Side-chain preferences of a minibinder for a GrpB family protein

The binder covers a patch on a GrpB family protein from Micrococcales where two helices meet neighbouring strands and loops. Nonpolar side chains fill the middle of this surface, and charged ones line its edge.

Target sequence: MDAEQQAVRLVPSRHEEWLLRYTEMAGCLAALLPGAHLEHIGSTAVPGLPAKDVVDVLVGVDATRVVEVAHRLRDAGLDLEGELTHHCWLSAPDRRARTLVVHVVEHGGRAWTRRLTFRDLLRRDADACERYLRVKEAAARGSAGWDDYTQAKTQVVADLLTRA

Starting binder, 67 residues: LNRKNATPSELSKAFLEAAQKAGGKNPEVPREAFRTFVKVWVKKTQGEPAPELTAKKVELIEELAAS

This is the structural model for those sequences.
Amino acid sequence: MDAEQQAVRLVPSRHEEWLLRYTEMAGCLAALLPGAHLEHIGSTAVPGLPAKDVVDVLVGVDATRVVEVAHRLRDAGLDLEGELTHHCWLSAPDRRARTLVVHVVEHGGRAWTRRLTFRDLLRRDADACERYLRVKEAAARGSAGWDDYTQAKTQVVADLLTRA
Amino acid sequence: LNRKNATPSELSKAFLEAAQKAGGKNPEVPREAFRTFVKVWVKKTQGEPAPELTAKKVELIEELAAS
């Protein structure tokens, strides 16, 4: 079995524990990255929503510093999985056994705004949240791994955002 | 508070304080503090006990920040 292709499994919501994990990590990230804007995002940021047991943190910085900040996080021990000029993402302990994913983007930019708008929609709209969950469940059953799972959800995320 | 068995919450507070004190004097201290915190945080989320090495690294960082 390919240990680098982690199977996607959704667990019942552990939102209180996920919030504590986020809060602890955000405190340490703030100390490492003074001035960065930090947000809890993804399904673990939505009360009651089943999710992968992986906390997502959104780090907002000036657009010109996205790659630099991602490299500082890599030098501090995170696994730099992807590097685009407008979006870098890193995991801990590494991409084979993720318990954390950190996304570095432009604060107030398109990716920042889309991810927060989506989180806030799911927090306030139970119907949107239920629709998203059904797509996540189907994607988890049909996906070969994390990349397939993420791509399978993209269409429902875009659809829900037109209603926010 | 037993530093050898510090919880992630206790460790994050200690590292935040030490990193703030040392960041202008020695930039390696915040980086090593974060690396150590992440190891403990990950092991705790996986149901494993906090390693003794983490407590020793917290102690070292606090000593550097106090100098």

On the target, one helix contributes R21, E24, M25, C28, L29, A31 and L32, and another D75 and A76, followed by loop residues G77 and L78. Strand residues A92, T99 and L100 and loop residues P93 and A97 complete the patch. The binder initially meets it mainly through helix 2. All structures and binding effects described here come from computational prediction, not from experiment. Each mutant carries substitutions in the binder and is compared with the working design, the best obtained up to that point.

1. Q46R is predicted to bind more weakly than the starting design. Q46, on binder helix 2, only grazes target P93, A97 and T99. Arginine adds length and positive charge, but the mutant has no reliable pose from which to read a cause.

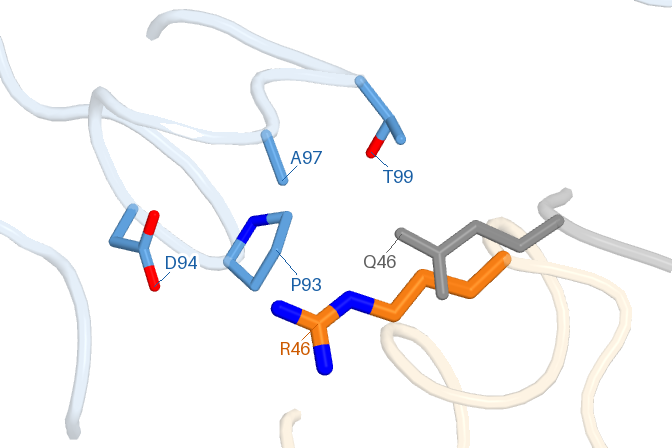
Q46R beside target P93, D94, A97 and T99, with the old side chain gray, the new one orange and target residues blue. Dashes in these pictures mark polar contacts in a single prediction; the text counts only contacts that most of the models share.

2. Q46N also gives weaker predicted binding. Asparagine keeps the amide on a shorter side chain, and the complex is again uncertain. Glutamine's faint contacts do little to explain the decline, and Q46 stays for now.

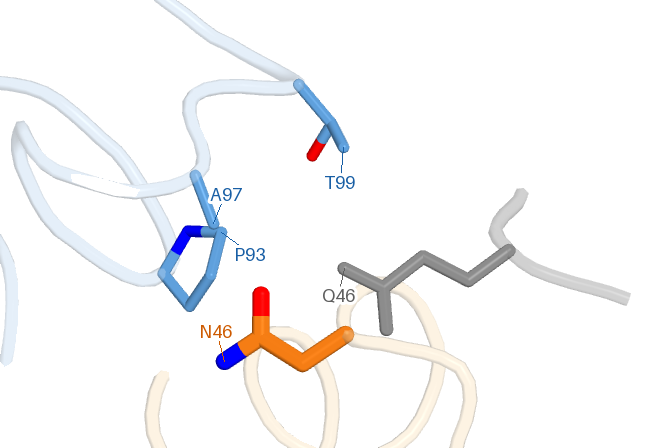
Q46N laid onto the earlier design's pose, near target P93, A97 and T99.

3. With V42I, predicted binding is weaker. V42 of helix 2 rests against target A92 and P93, whereas the mutant cannot be placed with confidence. Isoleucine is just as nonpolar but one carbon larger, which suggests that room here is limited.

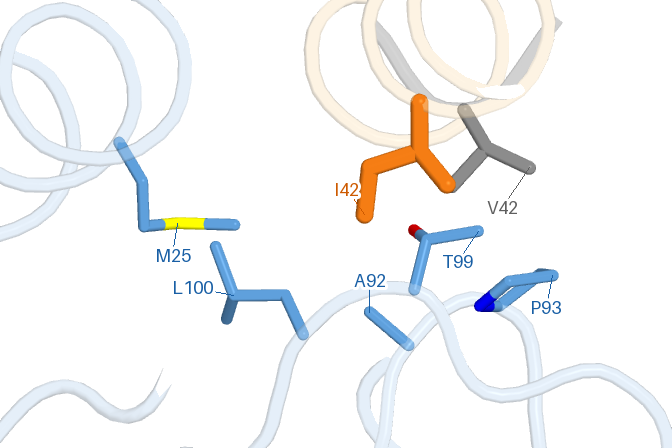
V42I with target M25, A92, P93, T99 and L100.

4. S12E, on helix 1, is predicted to bind more weakly. The serine lightly brushes target E24 and C28, and the glutamate mutant has no dependable pose. A longer, negative side chain may crowd the target helix or be repelled by E24.

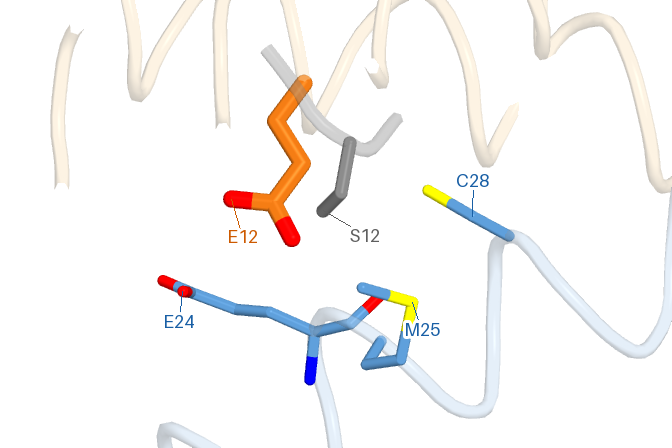
S12E facing target E24, M25 and C28.

5. R31S + F37I + V42M weakens predicted binding. In helix 2, R31 lies against target D75 and A76, F37 against E24, M25 and C28, and V42 against A92 and P93. The mutant's placement is doubtful, and with three contacting side chains altered, none can be singled out.

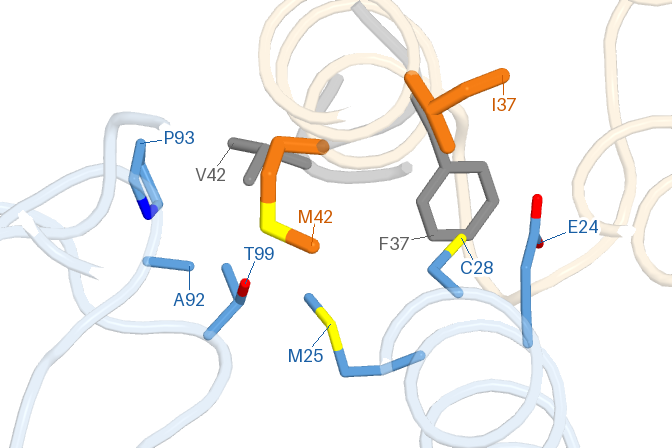
F37I and V42M among target E24, M25, C28, A92, P93 and T99.

6. F37N is predicted to bind more weakly, and yields no trustworthy complex. The phenylalanine ring covers target M25, C28 and part of E24, a largely nonpolar surface that a small, polar amide is probably ill suited to bury. The starting sequence remains the working design.

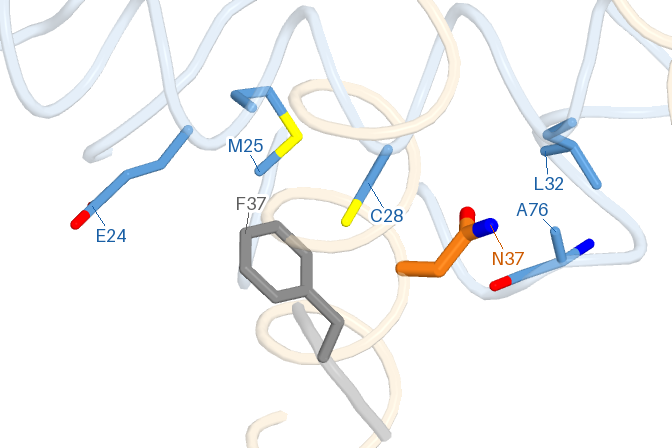
F37N laid onto the earlier design's pose, with target E24, M25, C28, L32 and A76.

7. For P30V, predicted binding is stronger. The proline in helix 2 scarcely reaches target L32, while valine packs against it. The pose also shifts: binder S12 now contacts target E24 and hydrogen-bonds to its backbone, and binder A19 meets target A31. The gain may reflect both the new nonpolar contact and this reseating of helix 1. The mutant becomes the working design.

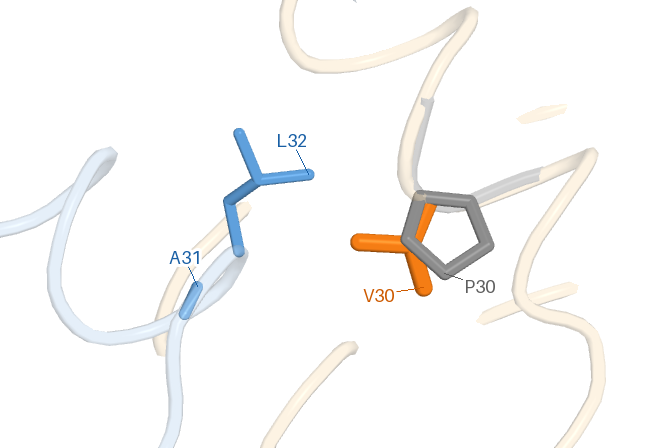
P30V next to target A31 and L32.

8. F34M is predicted to bind far more weakly. F34, on helix 2, sits in the nonpolar heart of the site, among target M25, C28, L29, L32, A76 and L78. Methionine leaves the pose unresolved despite being hydrophobic, perhaps because a flexible chain cannot fill the space like a broad, rigid ring.

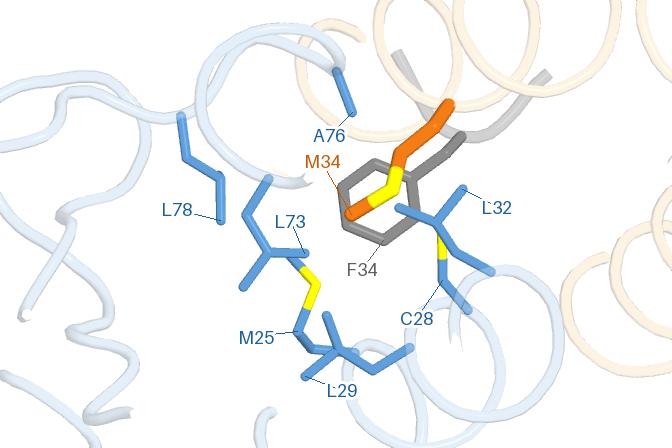
F34M surrounded by target M25, C28, L29, L32, L73, A76 and L78.

9. F34V likewise makes predicted binding much weaker, with no credible pose. Valine is probably too short to span the target residues that the ring touches. Both substitutions suggest that size and shape matter here as well as hydrophobicity, and F34 is retained.

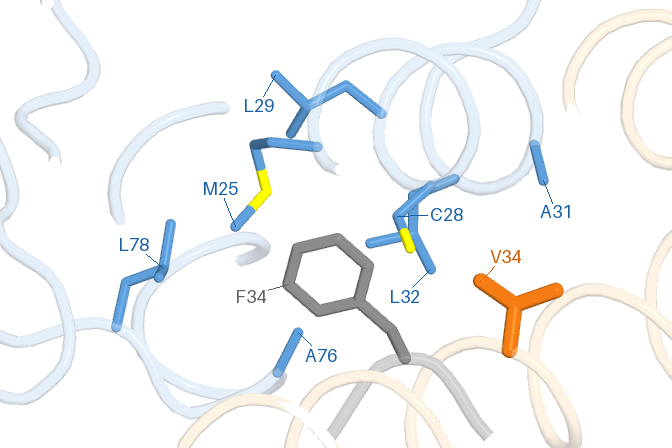
F34V with target M25, C28, L29, A31, L32, A76 and L78.

10. With W41V, predicted binding is far weaker. This helix 2 tryptophan spreads across target R21, E24, M25, T99 and L100 and hydrogen-bonds to the R21 backbone. Valine offers neither the broad surface nor a side-chain hydrogen-bond donor, which plausibly explains why the mutant cannot be positioned reliably.

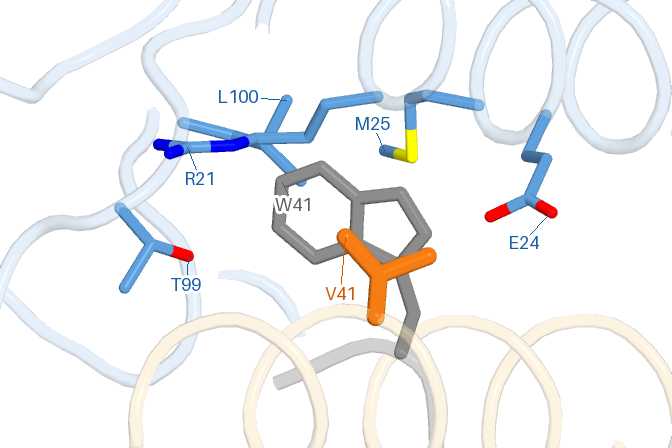
W41V against target R21, E24, M25, T99 and L100.

11. V42E is predicted to bind much more weakly. In the working design, valine packs against target P93; with glutamate the arrangement is uncertain. Pressing a carboxylate against a proline ring is likely to be costly, and together with V42I this points to a need for a compact, nonpolar residue.

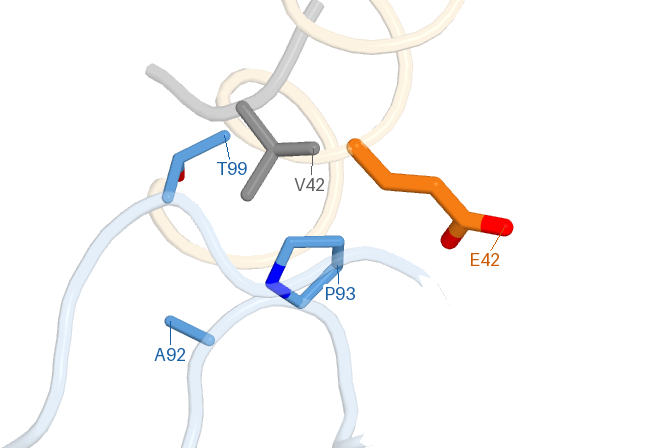
V42E near target A92, P93 and T99.

12. R35K leaves predicted binding about the same. The helix 2 arginine packs against target A76 and hydrogen-bonds to the D75 backbone. Lysine keeps the packing and the charge but loses the bond, which therefore seems dispensable. The working design keeps R35.

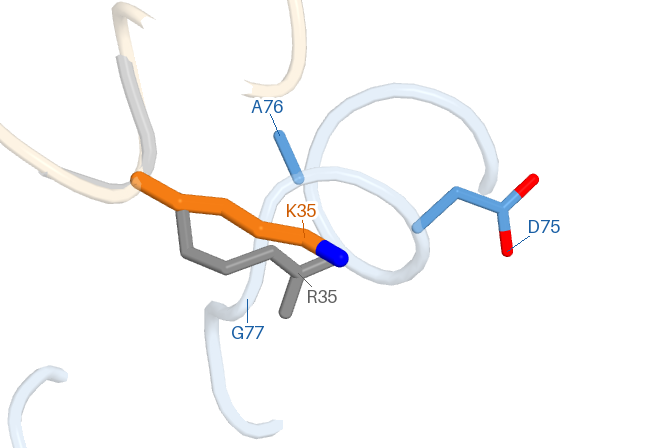
R35K beside target D75, A76 and G77.

13. T45I is predicted to bind more tightly and is carried forward. Both side chains, on helix 2, contact target R21 and T99, but isoleucine may better match the hydrocarbon stem of the arginine and the methyl group of the threonine. The gain comes even though binder S12 loses its bond to the E24 backbone, and binder F15 and A19 lose contact with target A31.

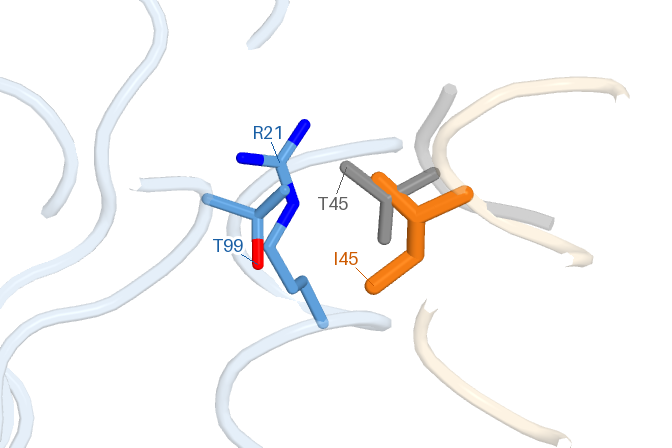
T45I with target R21 and T99.

14. F15L strengthens predicted binding. The helix 1 phenylalanine has no persistent contact in the working design, whereas leucine settles against target C28 and A31, and binder W41 gains packing against T99. A smaller aliphatic side chain apparently fits these small target residues better. L15 joins the working design.

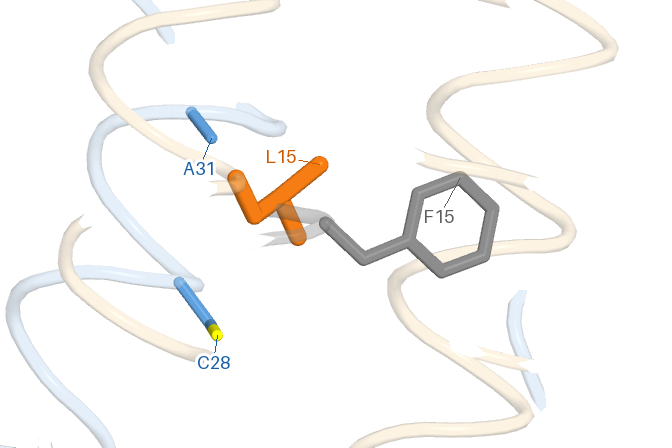
F15L near target C28 and A31, with the old binder laid onto the new pose.

15. For W41R, predicted binding is far weaker, and no convincing pose emerges. The tryptophan still covers target R21, E24, M25, T99 and L100, now with a hydrogen bond to E24. Arginine could in principle pair with E24, but it brings charge close to R21, M25 and L100. As with valine, losing the large aromatic surface is the likely problem.

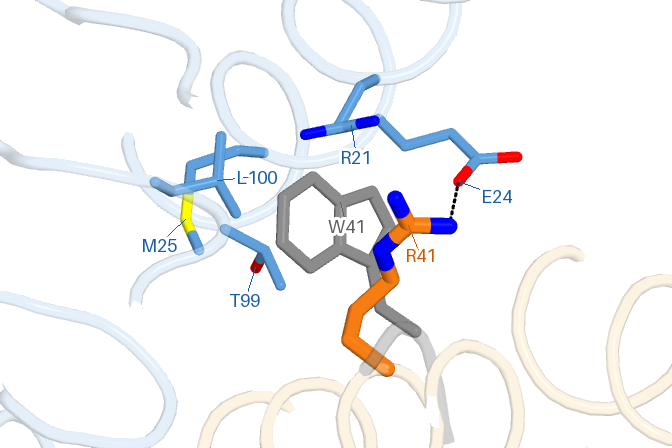
W41R among target R21, E24, M25, T99 and L100.

16. R35K + Q46R + L53D is predicted to bind more tightly, and all three substitutions are adopted. K35 gives up the bond to the target D75 backbone and packs against A76 and G77. Where Q46 only skimmed target P93, R46 packs against it and hydrogen-bonds to T99 and the A97 backbone. Position 53, on helix 3, makes no lasting contact before or after. The new bonds offer a tempting explanation, but Q46R alone was unfavorable in the starting design and R35K alone was neutral, so the gain can be assigned only to the combination.

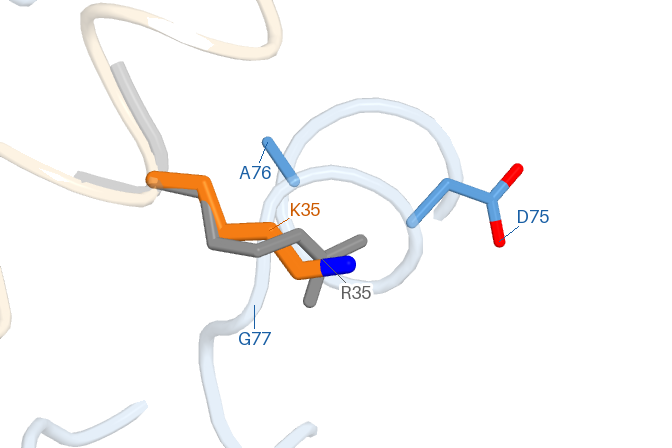
R35K, from the triple mutant, with target D75, A76 and G77.

17. Q20Y + K35F + V38M gives much weaker predicted binding. On helix 1, Y20 replaces faint contacts with target G27 and A31 by packing and a backbone hydrogen bond at G27. On helix 2, F35 still touches A76 and G77, and M38 still touches M25 and L78. However, binder R31 loses target A76, F34 loses L78 and F37 loses M25. The bulkier residues may together prop the central contacts apart, though their separate effects are unknown.

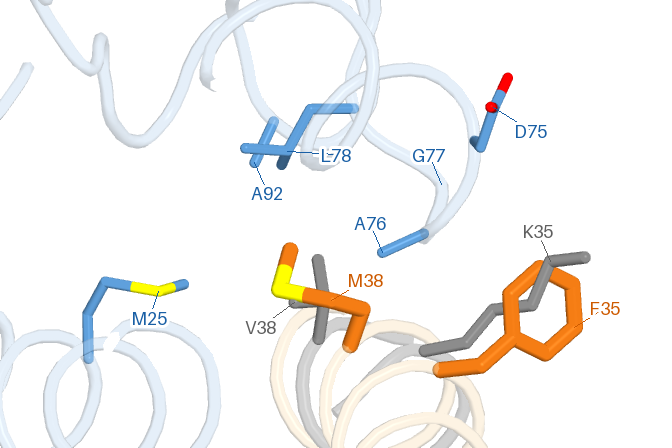
V38M and K35F with target M25, D75, A76, G77, L78 and A92.

18. With R46N, predicted binding is essentially unchanged. Asparagine only grazes target T99, giving up arginine's packing against P93 and its bonds to A97 and T99; binder W41 and I45 also lose T99. The contacts do not explain this tolerance, which cautions against crediting R46 for the gain in mutant 16. R46 stays in the working design.

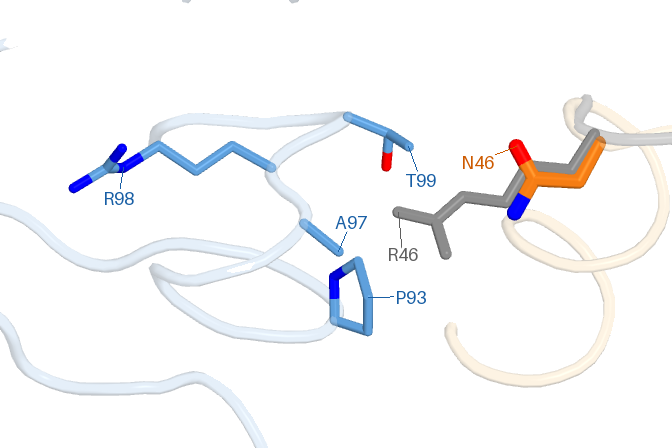
R46N near target P93, A97, R98 and T99.

19. K57A is predicted to bind more tightly and is kept. Neither lysine nor alanine at this helix 3 position has a stable target contact. Elsewhere, binder P8 gains packing against target E24, and S9 gains backbone and side-chain hydrogen bonds to it, while L16 loses C28 and R46 loses its bond to T99. The effect is presumably indirect, perhaps through the way the binder's helices sit together.

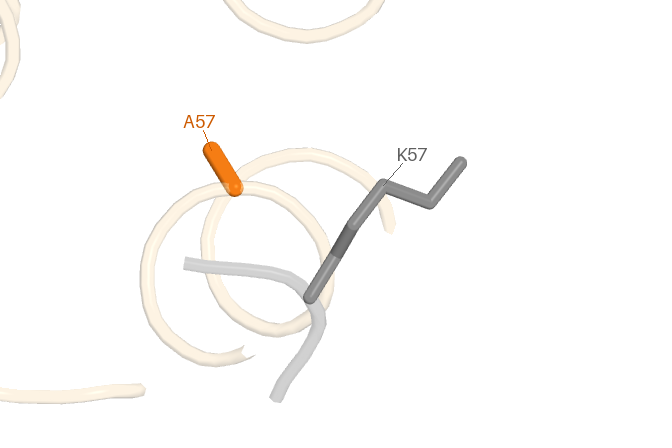
K57A with the old binder laid onto the new pose and no target residue close enough to be drawn.

Mutant 19 is the best design overall. It differs from the start by F15L + P30V + R35K + T45I + Q46R + L53D + K57A, is predicted to bind far more tightly, and has a confidently modelled interface.

Final binder: LNRKNATPSELSKALLEAAQKAGGKNPEVVREAFKTFVKVWVKKIRGEPAPEDTAKAVELIEELAAS

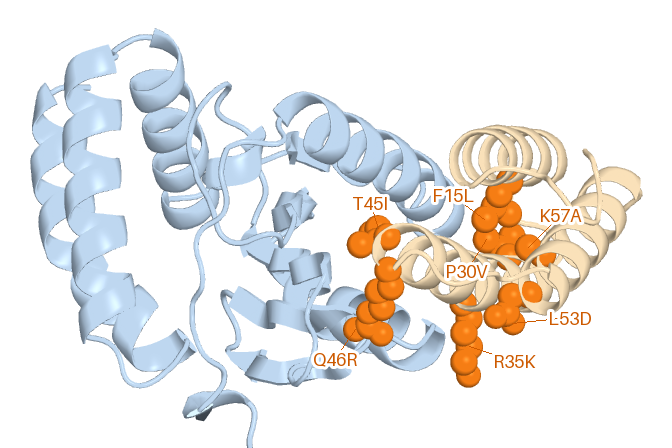
The final complex, with the target pale blue, the binder pale orange and side chains that differ from the start as orange spheres.

The predictions favor a binder whose helix 2 carries an aromatic core: F34 among target M25, C28, L29, L32, A76 and L78, F37 over E24, M25 and C28, and W41 between R21 and the T99 and L100 strand. Around this core they favor modest aliphatic side chains, with V30 against target L32, V42 against P93, I45 against R21 and T99, and L15 against C28 and A31. Small polar residues on helix 1, S9 and S12, supply hydrogen bonds at target E24.

The rim is more forgiving. Binder position 35 accepts arginine or lysine, the preference at 46 depends on the surrounding sequence, and helix 3 can influence predicted binding without steady contact. The changes to avoid are replacing the core aromatics with smaller, more flexible or charged residues, placing glutamate at 12 or 42, enlarging V42, and adding bulk at 20, 35 and 38 together.